# A nanobody against the strands of an outer membrane usher protein

A protein surface that mixes nonpolar side chains with charges and exposed backbone poses a double problem: a binder must cover the greasy parts while replacing the water it strips from the polar ones. Such a site, made of β-strands and adjoining loops on an outer membrane usher protein from Gammaproteobacteria, was the target of a nanobody. All structures were models, and every effect on binding was predicted by evaluating those models, not measured.

Target sequence: MDIENSVITTTLTEGAIGYAKLDTRKGYQIMGVIRLADGSHPPLGISVKDETSHKELGLVADGGFVYLNGIQDDSKLTLRWGDKSCFIQPPKSSNLTTGTVILPCIS

Starting nanobody: EVQLVESGGGLVQAGESLRLSCAASGSISGLLFTGWYRQPPGKQREGVAAIFPGDRISYAESVKGRFAISKANAKNTVYLQMNSLRPEDTAVYYCKVQEGSDFYWGQGTQVTVSS

In silico complex, binder last:
């Protein structure tokens, strides 16, 4: 593992903190509907992954529905299938609603 | 950790039926996702059928009306009933589950449908 964050922060006070930034935050959940620019959606079962950690956060259901778990406020999400890919910027936890949100997935 | 073992695959003729089973090592009653994928020869793995929270069931368009997913929580087993099989259903079939933030795959079972 390459420990780059700690090198930047350690020249002064905390020593050579080589620890990678561990993402131990629990995160939040979103019920959403994924839509591409043409109004379509990814196929059933395509993974929605955190771009940075590569963790799967949920799977696409019929009509583009997803239950996403473990989203952080700084998360960016990726989907890949076939030769296609797209990205989602999820709403921040402070802006969540109780219903299903539309999640535009931009190529 | 959840371990998954698929069974029930085999060689059948077009038009016949098979029932796949996926035995889980732990409880499946609280899982966020329980589903079947398949990987046809030379192609990417694709979703087939799944059960989501609230017992919401989803199917790929190519299998709607022919396949039925179900689960038996008391047996920790997920099933895929495959009717009216076609040669294009030939694939290795995998079960997948989501427990919290963790995902687990079975080893796969081969289904071959001859014309």

Numbering ran sequentially along each chain, not by an antibody scheme. Each mutant was made from, and compared with, the best design so far, called the working design. All substitutions were in the nanobody.

## The surface around target Leu59

L32G+F103V ranked far worse than the starting design. The nanobody's Leu32, in CDR1, had only grazed target Asn69, whereas its Phe103, in CDR3, had rested against target Glu56 and Leu59. Both substitutions removed nonpolar bulk, and glycine may also have loosened the loop. The mutant could not be placed reliably, so its contacts were unknown.

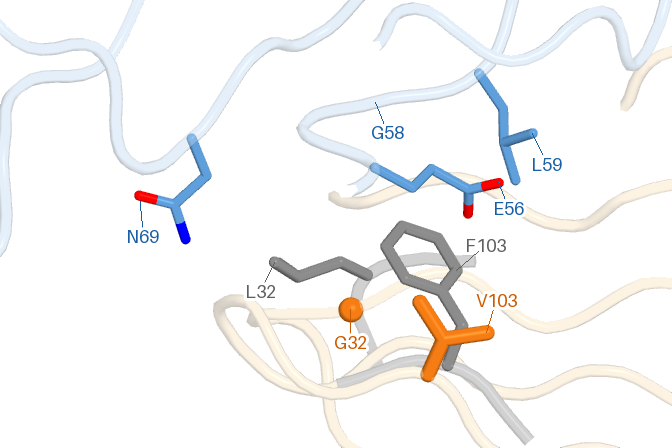
L32G+F103V beside target Glu56, Gly58, Leu59 and Asn69, with old side chains gray, new ones orange and target residues blue. These views use one predicted model apiece and draw its polar contacts as dashes; the description keeps to bonds found in a majority of the models.

F33W+F52W+K96W was strongly disfavored by the calculation. The nanobody's Phe33 (CDR1), Phe52 (CDR2) and Lys96 (CDR3) had all converged on target Leu59, and the lysine had formed a salt bridge with target Glu56. No dependable complex emerged. Three indole rings may have crowded this spot, and tryptophan could not supply the lost charge.

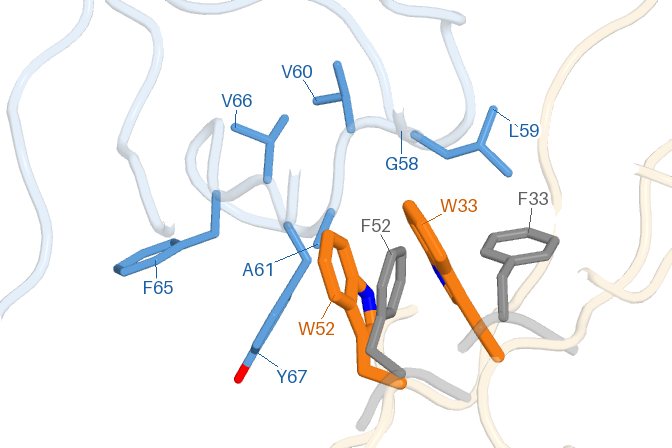
F33W and F52W laid onto the earlier pose, near target Leu59, Ala61, Phe65 and Tyr67.

F33L+G100N was expected to reduce affinity greatly. It shortened the nanobody side chain lying against target Leu59 and replaced a CDR3 glycine at the fringe of target Asn69. Glycine permits backbone shapes that other residues resist, but with the binding mode uncertain, neither substitution could be singled out.

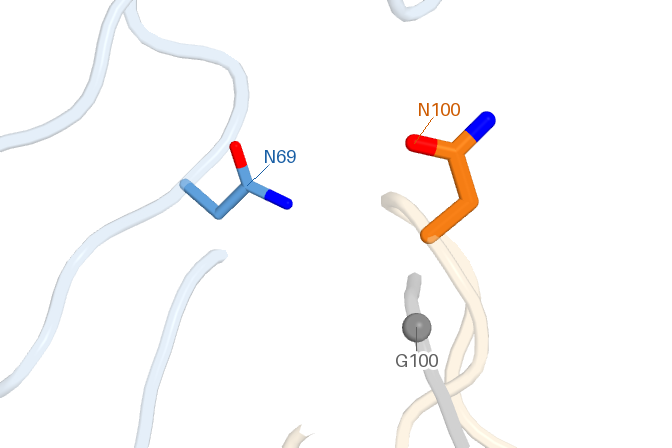
G100N beside target Asn69.

F33Q+F52S ranked better and became the working design. Where the nanobody's Phe33 had covered target Leu59, Gln33 lay against target Tyr67 and hydrogen-bonded to its backbone, a natural role for an amide. Ser52 merely brushed target Ala61 and Phe65, giving up the phenyl ring's contact with target Leu44, Leu59 and Ala61.

Elsewhere, the nanobody's Tyr59 lost a backbone hydrogen bond to target Asp62, but CDR3 engaged target Lys55 through the backbone of Ser101 and a salt bridge from Asp102. The new polar pairings apparently outweighed the lost nonpolar cover.

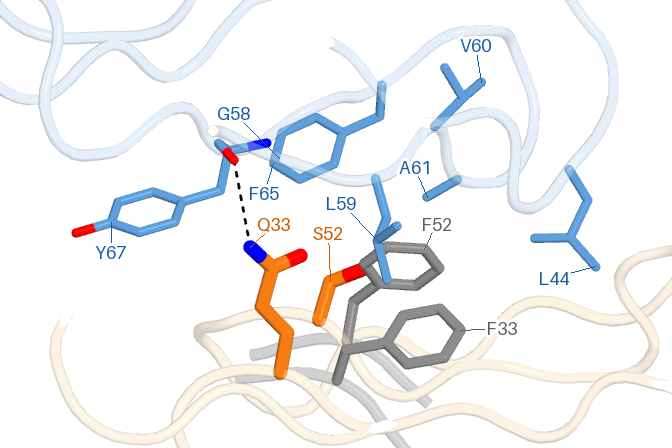
F33Q+F52S among target Leu44, Leu59, Ala61, Phe65 and Tyr67.

## From target Asp62 across to Glu56

The calculation heavily disfavored Q33I+S58F+F103N and left its orientation unresolved. Isoleucine could not reproduce Gln33's hydrogen bond to target Tyr67. In CDR2, phenylalanine lacked the hydroxyl of Ser58, which had sat against target Ala61 and bonded to the backbone of target Asp62. Asparagine, in turn, removed the ring covering target Glu56, Gly58 and Leu59.

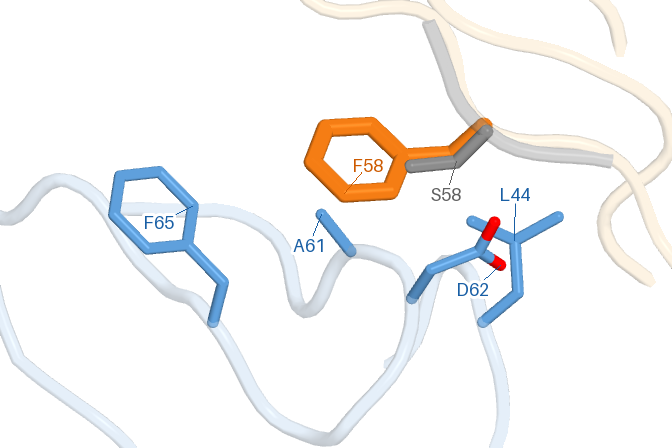
S58F laid onto the earlier pose, near target Leu44, Ala61, Asp62 and Phe65.

S52R+F103L ranked far below the working design, with no trustworthy model of the complex. The nanobody's Ser52 had made little contact, but its neighbors, target Ala61 and Phe65, were nonpolar and plausibly poor company for a long, charged arginine. Leucine at 103 stayed hydrophobic but offered no flat face to target Gly58.

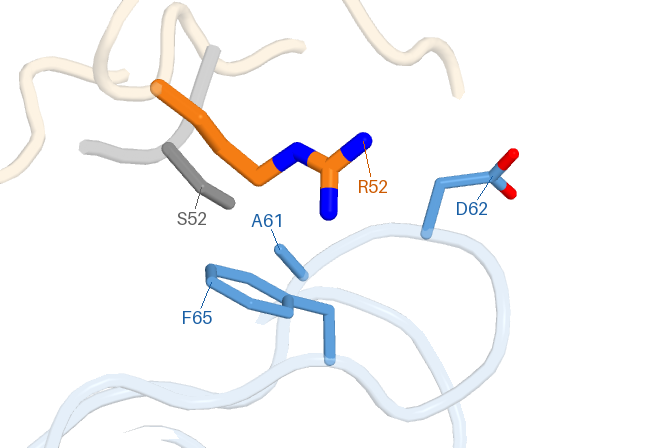
S52R beside target Ala61, Asp62 and Phe65.

A large drop in affinity was predicted for R56T+K96R+F103L. The nanobody's Arg56, in CDR2, had leaned on target Phe65 and bonded to the backbone of target Asp62; threonine had much less reach. Its Lys96 had paired with target Ser47 and Glu56, and arginine kept the charge but changed its geometry. The Phe103 ring was also gone, and the unsettled model could not separate these effects.

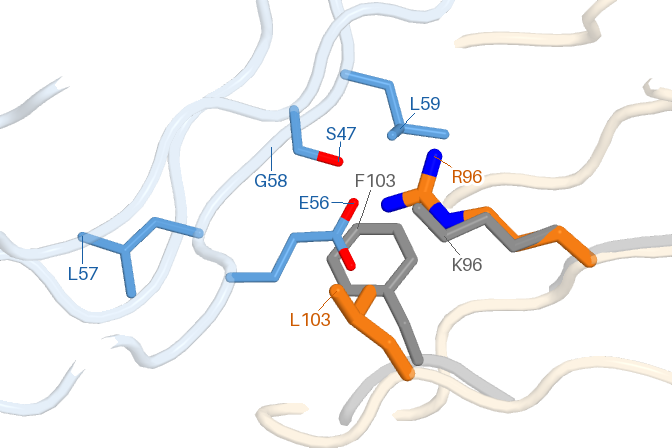
K96R and F103L laid onto the earlier pose, near target Ser47, Glu56, Gly58 and Leu59.

## CDR2 and the target's aromatic residues

P53G+Y59F ranked much worse. The nanobody's Pro53 had nestled against target Tyr67, as proline rings often do with aromatics, while its Tyr59 had only skimmed target Leu44 and Asp62. No convincing arrangement was found. Glycine removed both the ring and its restraint on CDR2, a plausible cost, although the missing tyrosine hydroxyl could also have mattered.

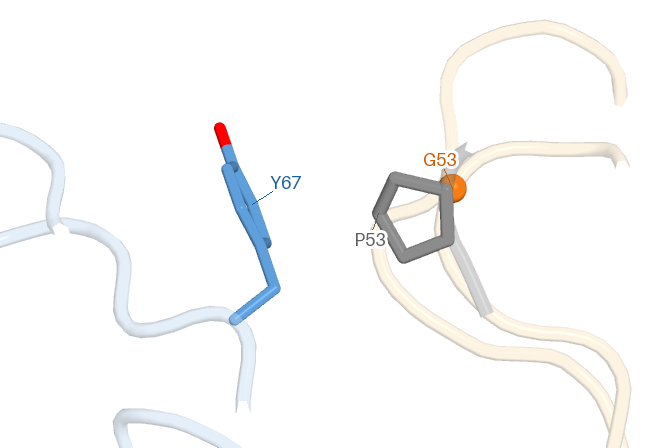
P53G laid onto the earlier pose, beside target Tyr67.

R56H+S58F was also strongly disfavored, and its placement remained doubtful. The nanobody's Arg56 and Ser58 had both bonded to the backbone of target Asp62. Rigid rings at the two positions probably disturbed these bonds, and phenylalanine may have been too large for the serine's place beside target Ala61.

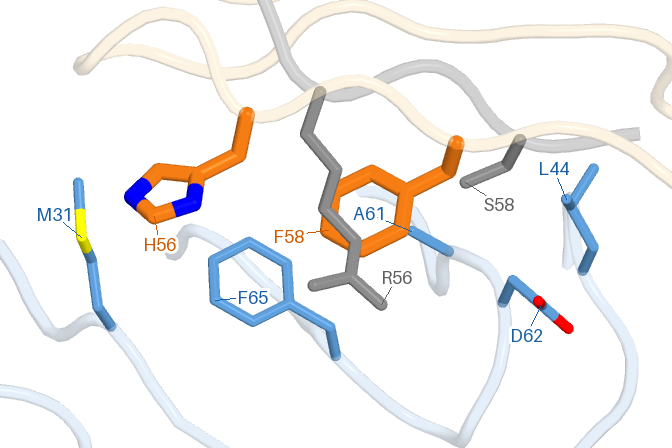
R56H+S58F near target Met31, Ala61, Asp62 and Phe65.

S52I+S101D was expected to enhance affinity substantially and was carried forward. Where the nanobody's serine had scarcely reached the target, Ile52 fitted against target Leu59, Ala61 and Val66, a good match for a branched hydrocarbon. Its Asp101 kept the backbone hydrogen bond to target Lys55 and added a hydrogen bond to target Asn69.

The gain came even though the nanobody's Arg56 lost its bond to target Asp62, and its Lys96 and Phe103 drew away from target Leu59. Both substitutions made new contacts, so the credit could not be divided.

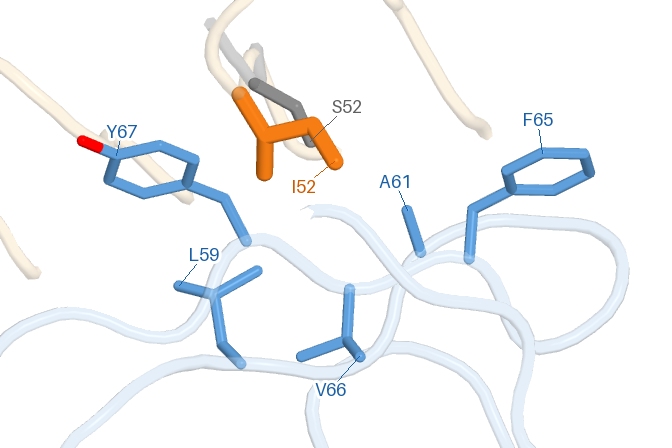
S52I among target Leu59, Ala61, Phe65, Val66 and Tyr67.

The calculation favored T34V+G54Y+R56M, which became the next working design. Tyr54 gave CDR2 a contact with target Met31 that glycine had lacked, and Met56 lay against target Phe65 as arginine had, but without a charge. Both pairings put methionine beside an aromatic ring, a commonly favorable arrangement. The nanobody's residue 34, in CDR1, had no persistent target contact before or after, so contacts did not explain any part it played.

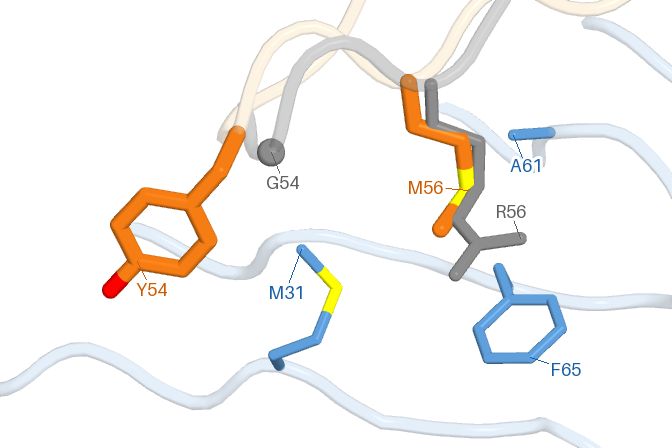
G54Y and R56M near target Met31, Ala61 and Phe65.

## Target Tyr67 and the strand facing CDR3

Q33L+I52F ranked far worse. The nanobody's Leu33 lay against target Leu59, abandoning Gln33's contact and hydrogen bond with target Tyr67. Its Phe52 kept target Leu59 and Ala61 but exchanged Met31 and Val66 for Leu44 and Val60. The nanobody's Lys96 and Phe103 returned to target Leu59, and the lysine lost its hydrogen bond to target Ser47. The interface thus resembled the starting one, suggesting that clustering around that leucine was a poor trade for polar pairing.

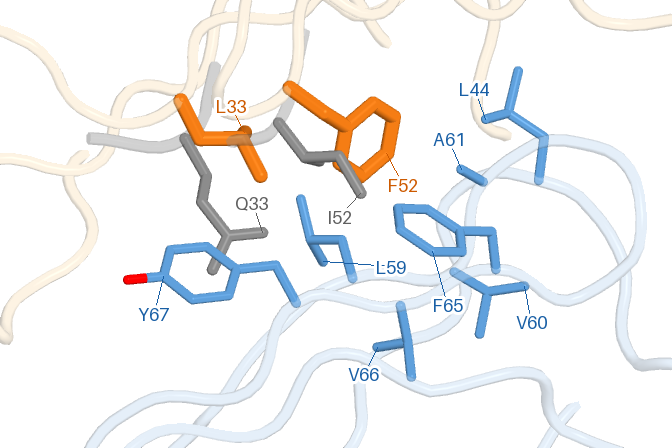
Q33L+I52F among target Leu44, Leu59, Ala61, Val66 and Tyr67.

P53S+Y59D+F103Y was predicted to reduce affinity sharply and gave no credible pose. Serine removed the proline ring from target Tyr67, and aspartate put a negative charge where the nanobody's Tyr59 had bordered target Asp62. Tyrosine added a hydroxyl to the ring lying along target Glu56, Leu57 and Gly58. Any of these could have contributed.

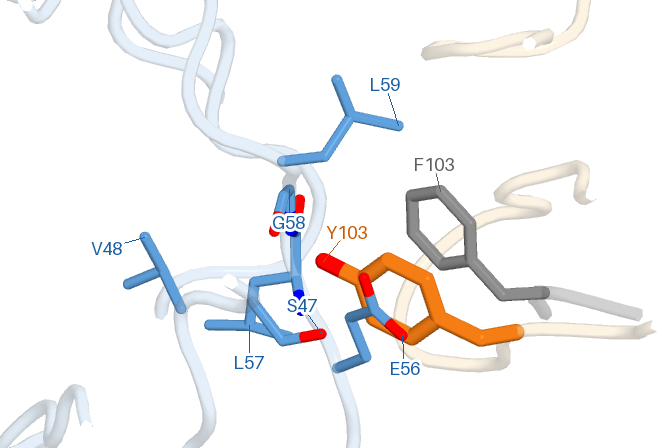
F103Y laid onto the earlier pose, near target Ser47, Glu56, Leu57 and Gly58.

Y54E+F103W ranked about level with the working design and was not adopted. The nanobody's Glu54 kept only slight contact with target Met31, and its Asp102 lost the salt bridge to target Lys55. Its Trp103, however, covered target Glu56, Gly58 and Leu59 and hydrogen-bonded to the Glu56 backbone, something a phenyl ring cannot do. Gains and losses may have canceled.

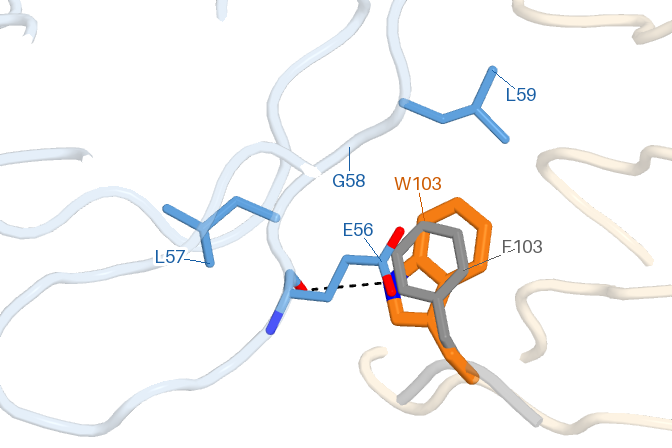
F103W beside target Glu56, Leu57, Gly58 and Leu59.

## The charged residues at the rim

P53K+D102P+F103L was disfavored by a wide margin, and no reliable contacts could be read. Lysine displaced the proline beside target Tyr67, while leucine replaced the ring along target Glu56 to Gly58. Proline at 102 removed the carboxylate paired with target Lys55 and may have bent CDR3.

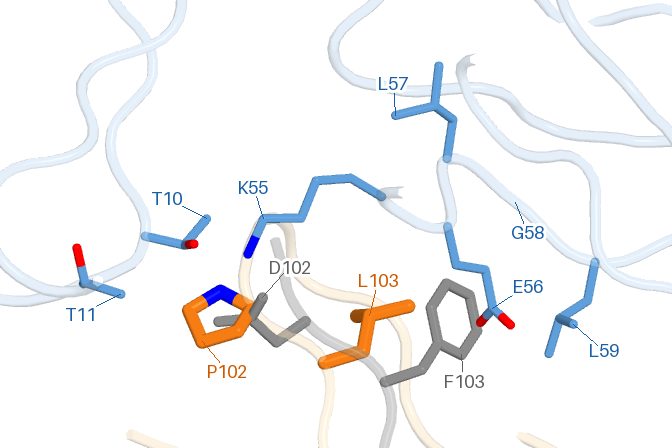
D102P and F103L near target Lys55, Glu56, Leu57 and Gly58.

Y59Q+K96D was expected to reduce affinity severely. The nanobody's Tyr59 had been peripheral, but its Lys96 had bonded to target Ser47 and formed the salt bridge with target Glu56. Reversing that charge probably turned attraction into repulsion, though the model was too uncertain to show it.

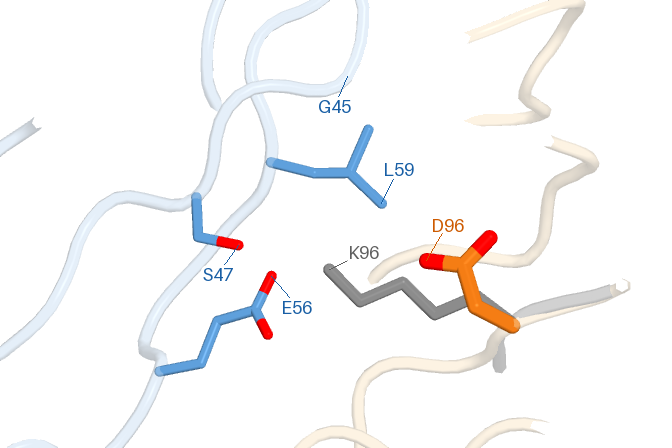
K96D laid onto the earlier pose, near target Gly45, Ser47, Glu56 and Leu59.

Q33F+S58N+Y59V ranked far lower and lacked a well-defined binding mode. Restoring phenylalanine at 33 removed the amide that had bonded to target Tyr67. Asparagine at 58, although polar, may have been too long for serine's place at target Ala61 and Asp62, and valine removed the nanobody's neighboring tyrosine ring.

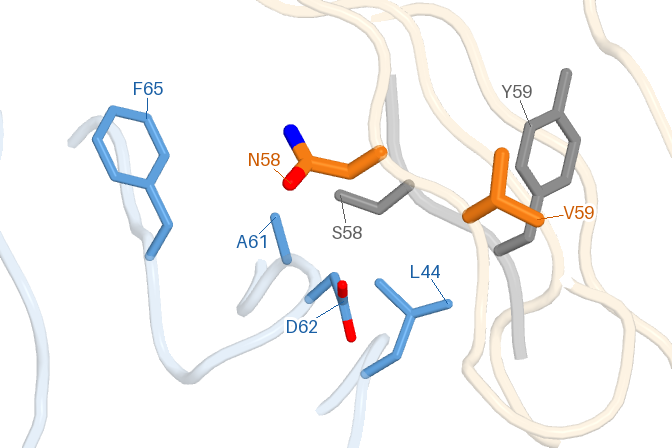
S58N and Y59V near target Leu44, Ala61, Asp62 and Phe65.

## The whole interface

The best design differed from the start by F33Q+T34V+F52I+G54Y+R56M+S101D. It ranked far better than the starting nanobody, and its interface was predicted with confidence.

Final nanobody: EVQLVESGGGLVQAGESLRLSCAASGSISGLLQVGWYRQPPGKQREGVAAIIPYDMISYAESVKGRFAISKANAKNTVYLQMNSLRPEDTAVYYCKVQEGDDFYWGQGTQVTVSS

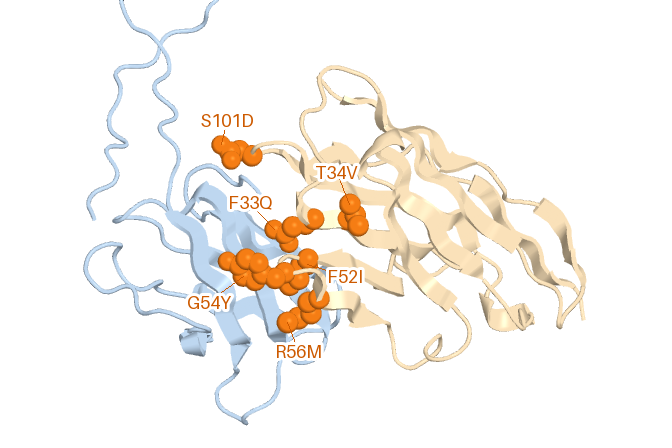
The final complex, with the target pale blue, the nanobody pale orange and side chains differing from the start as orange spheres.

The predictions favored a nonpolar CDR2 surface surrounded by specific polar partners. Nanobody position 52 did best with a compact, branched side chain, isoleucine, against target Met31, Leu59, Ala61 and Val66. Beside it, Pro53 met target Tyr67, Met56 met target Phe65, and Tyr54 reached target Met31. Nanobody position 103 suited a broad ring over the strand at target Gly58: phenylalanine or possibly tryptophan.

The favored polar partners were Gln33 for the backbone of target Tyr67, the small Ser58 for that of target Asp62, and framework Tyr37 for that of target Gly45. Charges were complementary, with the nanobody's Lys96 at target Glu56 and Ser47, its Lys64 at target Asp62, and its Asp102 at target Lys55. Its Asp101 linked target Lys55 and Asn69.

The calculation disfavored mutants with hydrophobic replacements for Gln33, bulky residues at 52 or 58, non-aromatic residues at 103, or any replacement of Pro53, Tyr59 or Lys96, though Tyr59's slight contacts did not explain its place on that list. Because substitutions always came in combination, these were patterns across mutants, not isolated effects. Overall, the predictions favored pairing the target's backbone and charges over piling more hydrocarbon onto its Leu59.